The target is a glycosyl hydrolases family 2 sugar binding domain-containing protein from unclassified Candidatus Puniceispirillum.

Target sequence: MSAETLIDVDGWATPPTLDTAVYPDPVGGWNLNVMTTNFTFDAAAAGLENVEGHGHAHVYVNGVKLGRVYGDWYHIGMLPLGRNDVSVSLYANDHSGLACDGIKITSSSTVIVEQ

Starting nanobody, numbered sequentially along the chain: QVKLEESGGGLVQAGGSLRLSCAASERILTTRSVAWFRQAPGAEREFVAVINSSGVDTYYADSVKGRFTISRDNAKVTVYLQMNNLKREDTAVYFCAVQKTSSPRKKEKYYAYWGQGTQVTVSS

This is the structural model for those sequences.
Amino acid sequence: MSAETLIDVDGWATPPTLDTAVYPDPVGGWNLNVMTTNFTFDAAAAGLENVEGHGHAHVYVNGVKLGRVYGDWYHIGMLPLGRNDVSVSLYANDHSGLACDGIKITSSSTVIVEQ
Amino acid sequence: QVKLEESGGGLVQAGGSLRLSCAASERILTTRSVAWFRQAPGAEREFVAVINSSGVDTYYADSVKGRFTISRDNAKVTVYLQMNNLKREDTAVYFCAVQKTSSPRKKEKYYAYWGQGTQVTVSS
């Protein structure tokens, strides 16, 4: 089990929200749209001290982290044939995960890749 | 407004099973997290289970883990709660609720639309 540090946002005045959607890329592969409220992507502060409401997201495909997201769009690239779980979670500048009442702030989608 | 309709409640002996359904008049249910809450007489309404829009992420109250399963069928615009090994303390009115966004939440303040509830009574 991961020993990830969590920051609970339930007590914040304006807790962040997260929604995502995954679209086929016209040239090939897939694009992820990351939609947030009350949250500021802050690439310059990654790894530094926290500012409430600032941070980044992590993208996972089938449980494996692909990278960090500091904006509204992330190019996933190609996905394996069949069923794929694409998930995104919000993180603070210091890389603590954000949670609300013990649940990580995560948005997940299923992408079916056919030949 | 979104209209939610719970069904499947009733009287059951302890150890028995029931399957609750939450159907919506609007397809908005298929794009949002949906939860079940319950309220016993004289108690505050409490969280039972939540499922995200894709059905991948589920979370349960500790008191029901291993016994209850939340699921969804987006083609039918319906969310289910399978309740097994029912106990007297599961007796309550069960409500389905639809969240404002797709990220799962446990607290009722995050939920925009609520059903009227369905009674579950577990007898010894």
């Amino acid at each position: 089990m991961s020993a990830e540090t969590l920051i609970d946002v339930d007590g914040w005045a304006t807790p962040p929200t997260l929604d995502t959607a995954v679209y086929p890329d016209p040239v090939g592969g897939w694009n992820l749209n990351v939609m947030t409220t009350n949250f500021t992507f802050d690439a310059a502060a990654a790894g530094l001290e926290n500012v409430e409401g600032h941070g980044h997201a992590h993208v996972y495909v089938n449980g494996v982290k692909l990278g960090r997201v500091y904006g509204d769009w992330y190019h996933i690239g190609m996905l394996p044939l069949g069923r794929n779980d694409v998930s995104v979670s919000l993180y603070a500048n210091d890389h603590s995960g954000l949670a609300c009442d013990g649940i990580k702030i995560t948005s997940s989608s299923t992408v079916i890749v056919e030949q | 407004q979104v209209k939610l309709e719970e069904s499947g409640g009733g009287l059951v002996q302890a150890g028995g099973s029931l399957r609750l359904s939450c159907a919506a008049s609007e397809r908005i249910l298929t794009t949002r997290s949906v939860a079940w809450f319950r309220q016993a007489p004289g108690a505050e309404r409490e969280f039972v289970a939540v499922i995200n829009s894709s059905g991948v992420d589920t979370y349960y109250a500790d008191s029901v883990k291993g016994r209850f399963t939340i699921s969804r069928d987006n083609a039918k615009v319906t969310v289910y709660l399978q309740m097994n090994n029912l106990k007297r303390e599961d007796t309550a009115v069960y409500f389905c609720a639809v969240q404002k966004t797709s990220s799962p939440r446990k607290k009722e303040k995050y939920y925009a639309y609520w059903g009227q509830g369905t009674q579950v009574t577990v007898s010894s």

All structures and outcomes described here are computed predictions, with no binding measurements behind them.

The first mutant carries Y110→L in the binder's CDR3, where the tyrosine hydrogen-bonds to target D10 and rests against target C100. Relative to the starting design, the change is computed to be unfavorable. The mutant has no reliably predicted binding position. Leucine is hydrophobic but lacks the ring and hydroxyl, so losing the bond to D10 is a plausible cause.

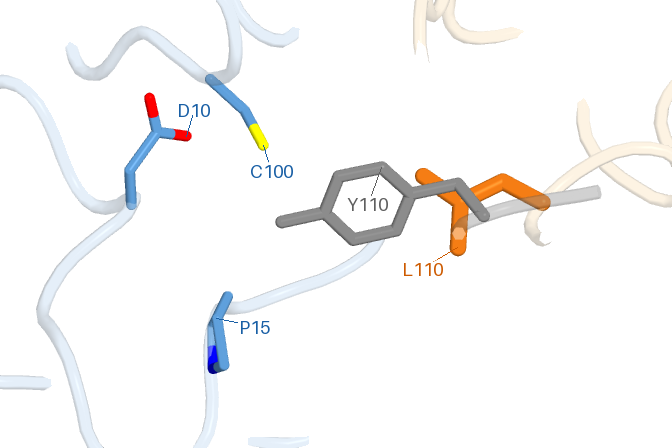
Y110→L beside target D10, P15 and C100, with the old side chain in gray, the new one in orange and target residues in blue. Only one of the repeated predictions is pictured each time, with dashes for its possible hydrogen bonds; the discussion ignores those that don't recur across predictions.

The next mutant pairs D57→Q in CDR2 with P104→F in CDR3. Binder D57 hydrogen-bonds to target S108, while P104 only grazes target I103 and T106. This pair is computed to be strongly unfavorable, and its placement on the target is uncertain. The longer glutamine may miss S108, or phenylalanine may crowd a loop that proline held in shape, but the two effects cannot be separated.

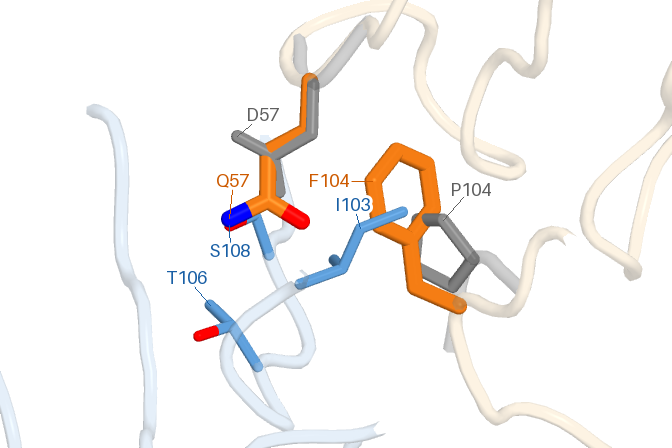
D57→Q and P104→F overlaid on the earlier pose, with target I103, T106 and S108.

R105→F and K106→M replace neighboring basic residues in CDR3. R105 hydrogen-bonds to the backbone of target P16 and contacts C100, and K106 lies against target D101 and I103. The computed effect is highly unfavorable, and no dependable complex emerges. Neither new side chain can donate a hydrogen bond, and removing two positive charges probably suits this acidic surface poorly.

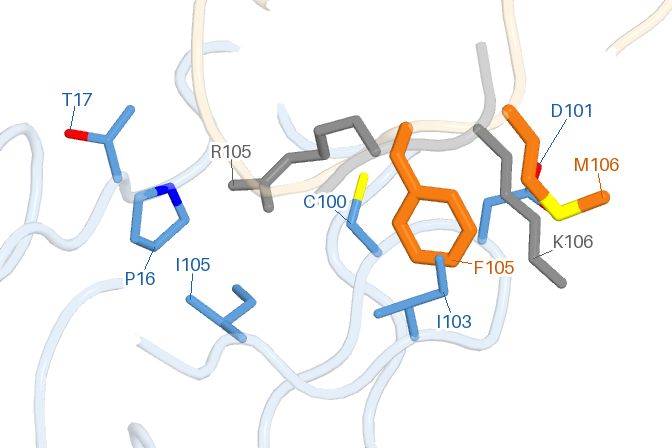
R105→F and K106→M overlaid on the earlier pose, near target P16, C100, D101 and I103.

Again from the starting design, S102→G is combined with R105→S. Binder S102 hydrogen-bonds to target D19 through both backbone and side chain, and R105 meets target P16 and C100. Together they are computed to be unfavorable. The new contacts cannot be assigned with confidence, though glycine may loosen CDR3 and serine is probably too short to stand in for arginine.

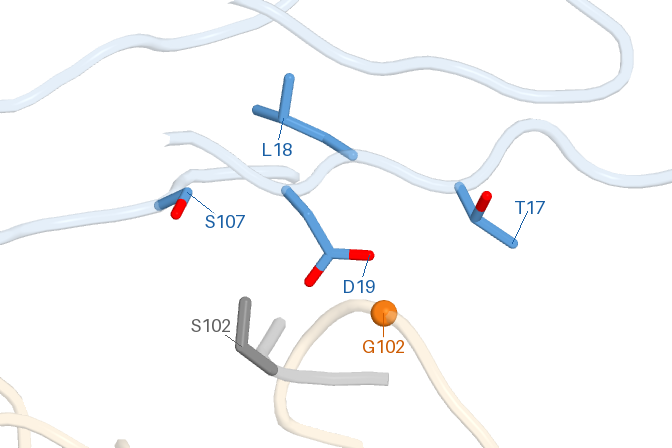
S102→G overlaid on the earlier pose, with target T17, L18, D19 and S107.

S102→P changes only the serine that bonds to target D19. It is computed to be favorable, and this mutant becomes the running best. Proline gives up both hydrogen bonds and packs against D19 instead. In CDR2, V56 gains contact with target S109, and D57 settles against target S108 with an added bond to its backbone. The ring may stiffen CDR3 in a shape that seats both loops better.

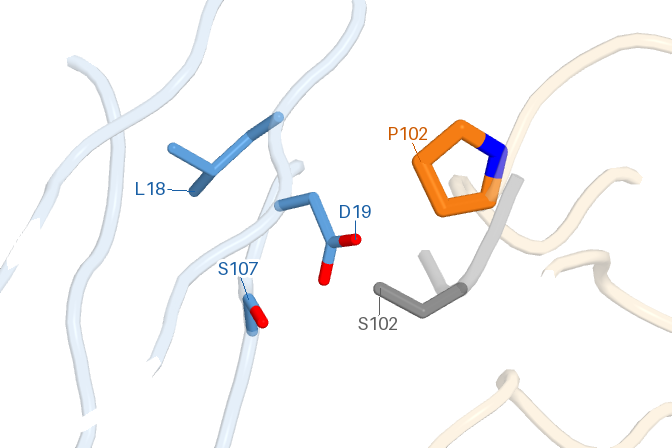
S102→P with target L18, D19 and S107.

On that background, S53→T alters a CDR2 residue in faint contact with target D19. The change is computed to be roughly neutral and is not kept. Threonine touches D19 just as lightly, which suggests that an extra methyl group finds little to do at this edge of the interface.

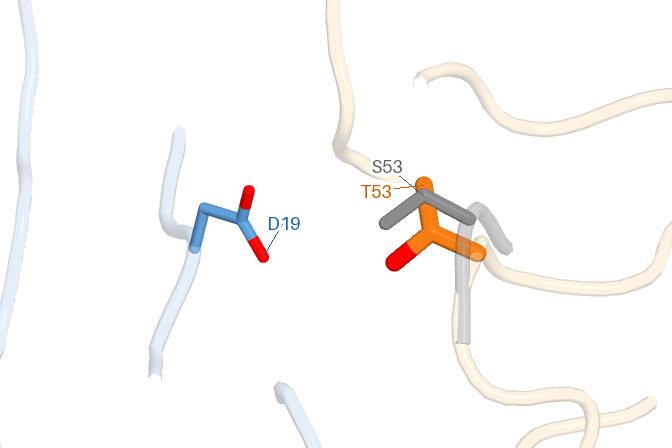
S53→T with target D19.

N52→Y and D57→R both enlarge CDR2 side chains. N52 skims target S107 and S108, while D57 packs against S108 and bonds to its backbone and side chain. Compared with the running best, the mutant is computed to be very unfavorable, with no well-defined binding mode. Arginine cannot replace the hydrogen-bond acceptors of aspartate, and tyrosine may be too bulky here; either could be responsible.

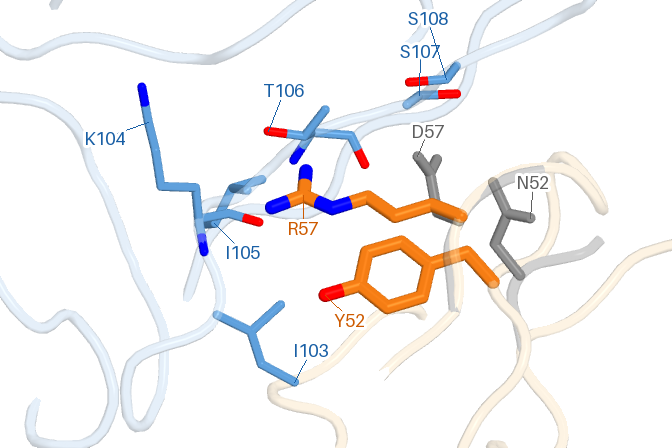
N52→Y and D57→R overlaid on the earlier pose, along target I103 to S108.

In CDR3, S103→I accompanies K106→R. In the running best, binder S103 contacts target T17 and hydrogen-bonds to the backbone of L18, and binder K106 leans on target I103. The result is computed to be sharply unfavorable. The mutant's contacts are uncertain, but isoleucine has no hydroxyl to offer L18. Arginine keeps the charge of lysine, although its broader tip could also fit poorly.

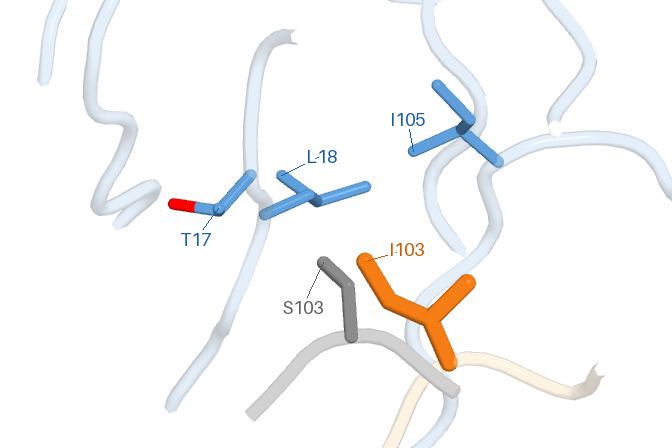
S103→I with target T17, L18 and I105.

Another mutant joins Y59→E in CDR2 to R105→P in CDR3. The tyrosine lies against target I103, and the arginine bonds to the backbone of target P16 and touches C100. A strongly unfavorable outcome is computed, without a trustworthy bound structure. Glutamate is probably a poor partner for the nonpolar I103, while proline removes arginine's reach and may bend the loop.

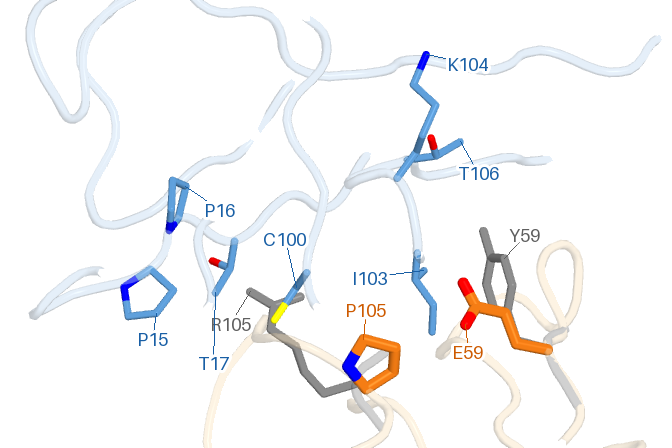
Y59→E and R105→P overlaid on the earlier pose, near target P16, C100 and I103.

S103→T and P104→M alter adjacent CDR3 positions. The serine touches target T17 and bonds to the L18 backbone, whereas the proline scarcely reaches target I103. The pair is computed to be favorable, and both changes join S102→P in the running best. T103 retains the serine's contacts and M104 now packs against I103, although binder S54 loses a bond to the backbone of target S108 and V56 loses contact with target S109. Added hydrophobic packing with the hydroxyl preserved is a likely explanation, but neither change can be credited alone.

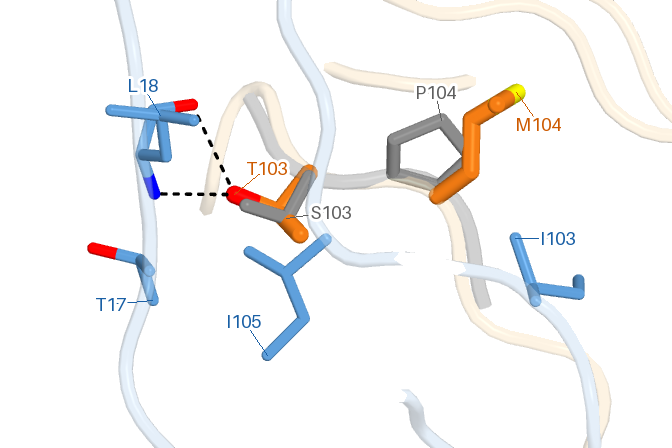
S103→T and P104→M with target T17, L18, I103 and I105.

V56→T swaps a methyl group for a hydroxyl on the CDR2 valine that rests on target S108. This is computed to be highly unfavorable, and the binder can no longer be placed with confidence. Since the two side chains are nearly the same shape, the position seems to depend on valine's nonpolar character.

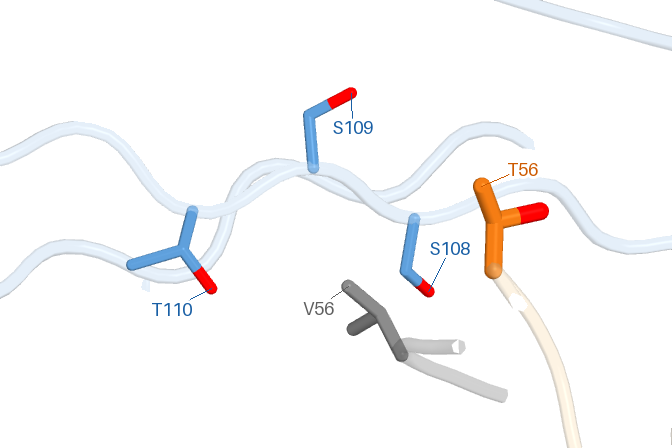
V56→T with target S108, S109 and T110.

P102→D and Y110→S are made together in CDR3. P102 sits against target D19, and Y110 bonds to target D10 while touching P15 and C100. The combination is computed to be strongly unfavorable. Neither new residue holds a consistent contact, and the loop finds different partners. T103 leaves target T17 and L18 for C100, R105 trades its bond to target P16 for a salt bridge with D10, and the K106 backbone bonds to target D101. Repulsion between the new aspartate and D19, loss of the aromatic ring, or both may drive the shift.

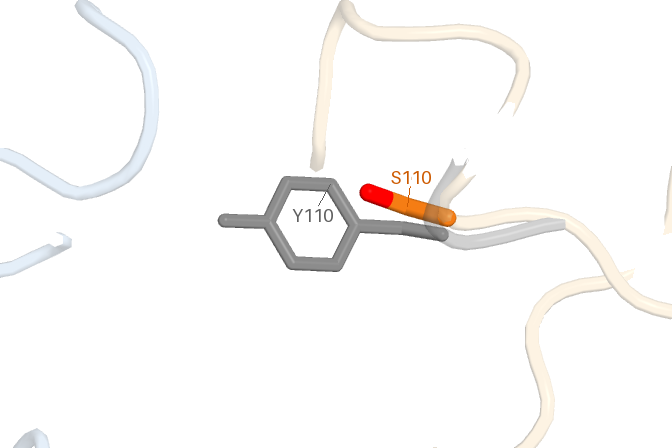
Y110→S with the earlier binder overlaid on the new pose and no target residue close enough to draw.

R105→H, by itself, replaces the arginine that bonds to the backbone of target P16 and lies along C100. Its computed effect is very unfavorable, leaving the bound arrangement unresolved. Histidine is shorter and mostly uncharged, so arginine's length and charged, hydrogen-donating tip appear important. That reading also fits the double mutants with phenylalanine, serine or proline here.

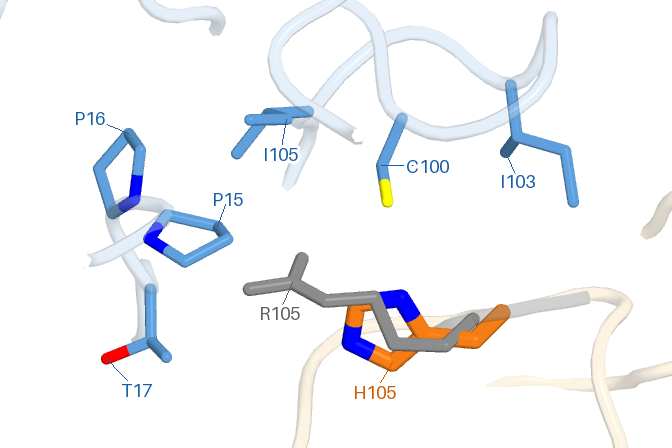
R105→H near target P15, P16, T17 and C100.

T103→V exchanges a hydroxyl for a methyl group where the binder touches target T17 and bonds to the L18 backbone. The exchange is computed to be sharply unfavorable. Valine packs against target T17, L18 and I105, but the hydrogen bond disappears, and binder Y110 loses contact with target P15. Extra packing apparently cannot compensate for an unpartnered backbone group, in keeping with the earlier mutant containing S103→I.

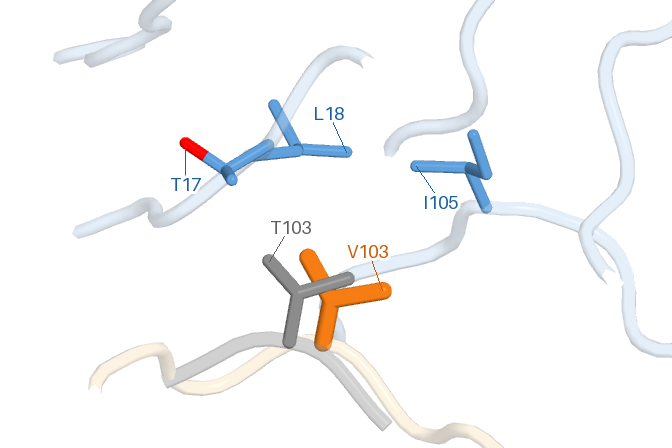
T103→V with target T17, L18 and I105.

K106→S shortens a CDR3 lysine that, in the running best, bonds to the backbone of target D101 and packs against D101 and I103. This mutant is computed to be highly unfavorable and yields no reliable set of contacts. Serine probably cannot span the same distance, and it offers no positive charge to the acidic D101.

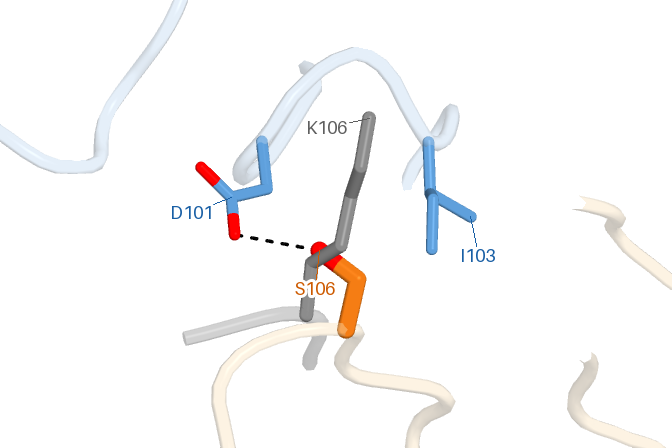
K106→S with target D101 and I103.

I28→T in CDR1 is coupled with V56→G in CDR2. I28 has no persistent contact with the target, while V56 rests on target S108. The two are computed to be strongly unfavorable. T28 likewise makes no lasting contact, and G56 only brushes S108. The backbones of binder K106 and K107 gain bonds to target D101, but T103 loses its packing with target T17, R105 its bond to P16, and K107 its packing with D10. Removing the valine may let the whole binder shift, though a contribution from I28→T cannot be excluded.

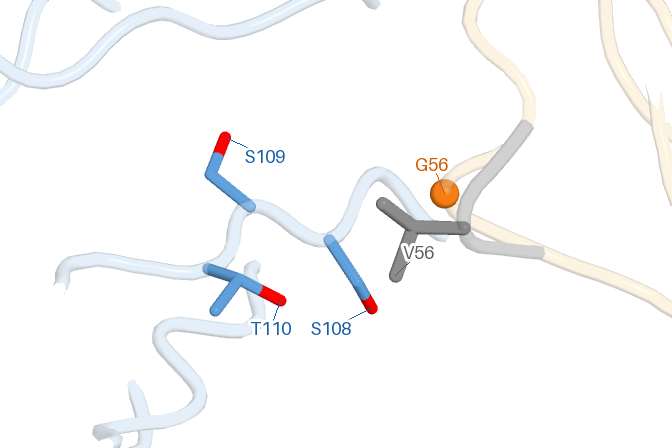
V56→G with target S108, S109 and T110.

Q99→G removes a side chain near the start of CDR3 that has no stable contact with the target. The change is computed to be favorable and is carried into the running best. Glycine makes no stable contact either, so the contacts do not explain the gain. An indirect effect on loop shape is possible.

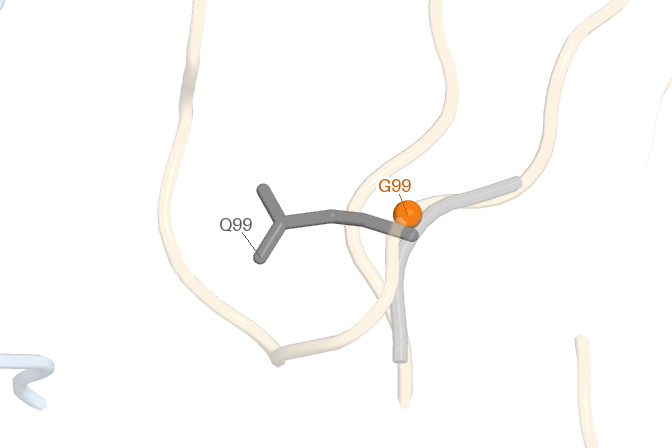
Q99→G, with no target residue near enough to be shown.

The best design overall carries Q99→G, S102→P, S103→T and P104→M. It is computed to be far more favorable than the starting nanobody, and its interface is predicted with confidence.

Final sequence: QVKLEESGGGLVQAGGSLRLSCAASERILTTRSVAWFRQAPGAEREFVAVINSSGVDTYYADSVKGRFTISRDNAKVTVYLQMNNLKREDTAVYFCAVGKTPTMRKKEKYYAYWGQGTQVTVSS

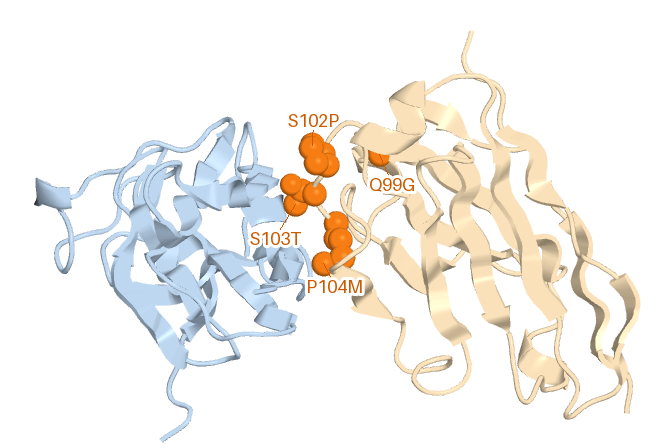
The whole final complex, with the target in pale blue, the binder in pale orange and side chains that differ from the start as orange spheres.

For this target, the predictions favor an interface carried mainly by CDR3, combining positive charge with hydrogen bonds to the target's backbone. Binder position 103 calls for a small hydroxyl-bearing side chain to reach target L18, position 105 for arginine to reach P16, and position 106 for lysine beside D101. Binder K107 and K109, which were never varied, form salt bridges with target D10, and K107 also pairs with D101. Tyrosine suits position 110, where it bonds to target D10 and covers P15 and C100. Proline at 102 against target D19 and glycine at 99 are favored, perhaps for loop shape, as is methionine at 104 against target I103 when paired with threonine at 103.

In CDR2, the predictions favor keeping nonpolar V56 and hydrogen-bonding D57 on target S108, and aromatic Y59 on target I103, although D57 and Y59 were changed only in double mutants. They argue against shortening or neutralizing binder R105 and K106, removing the hydroxyl at 103, giving up the tyrosine at 110, or replacing V56 with a polar residue or glycine. Similar shape is not enough: valine is preferred to threonine at binder position 56, and threonine to valine at 103.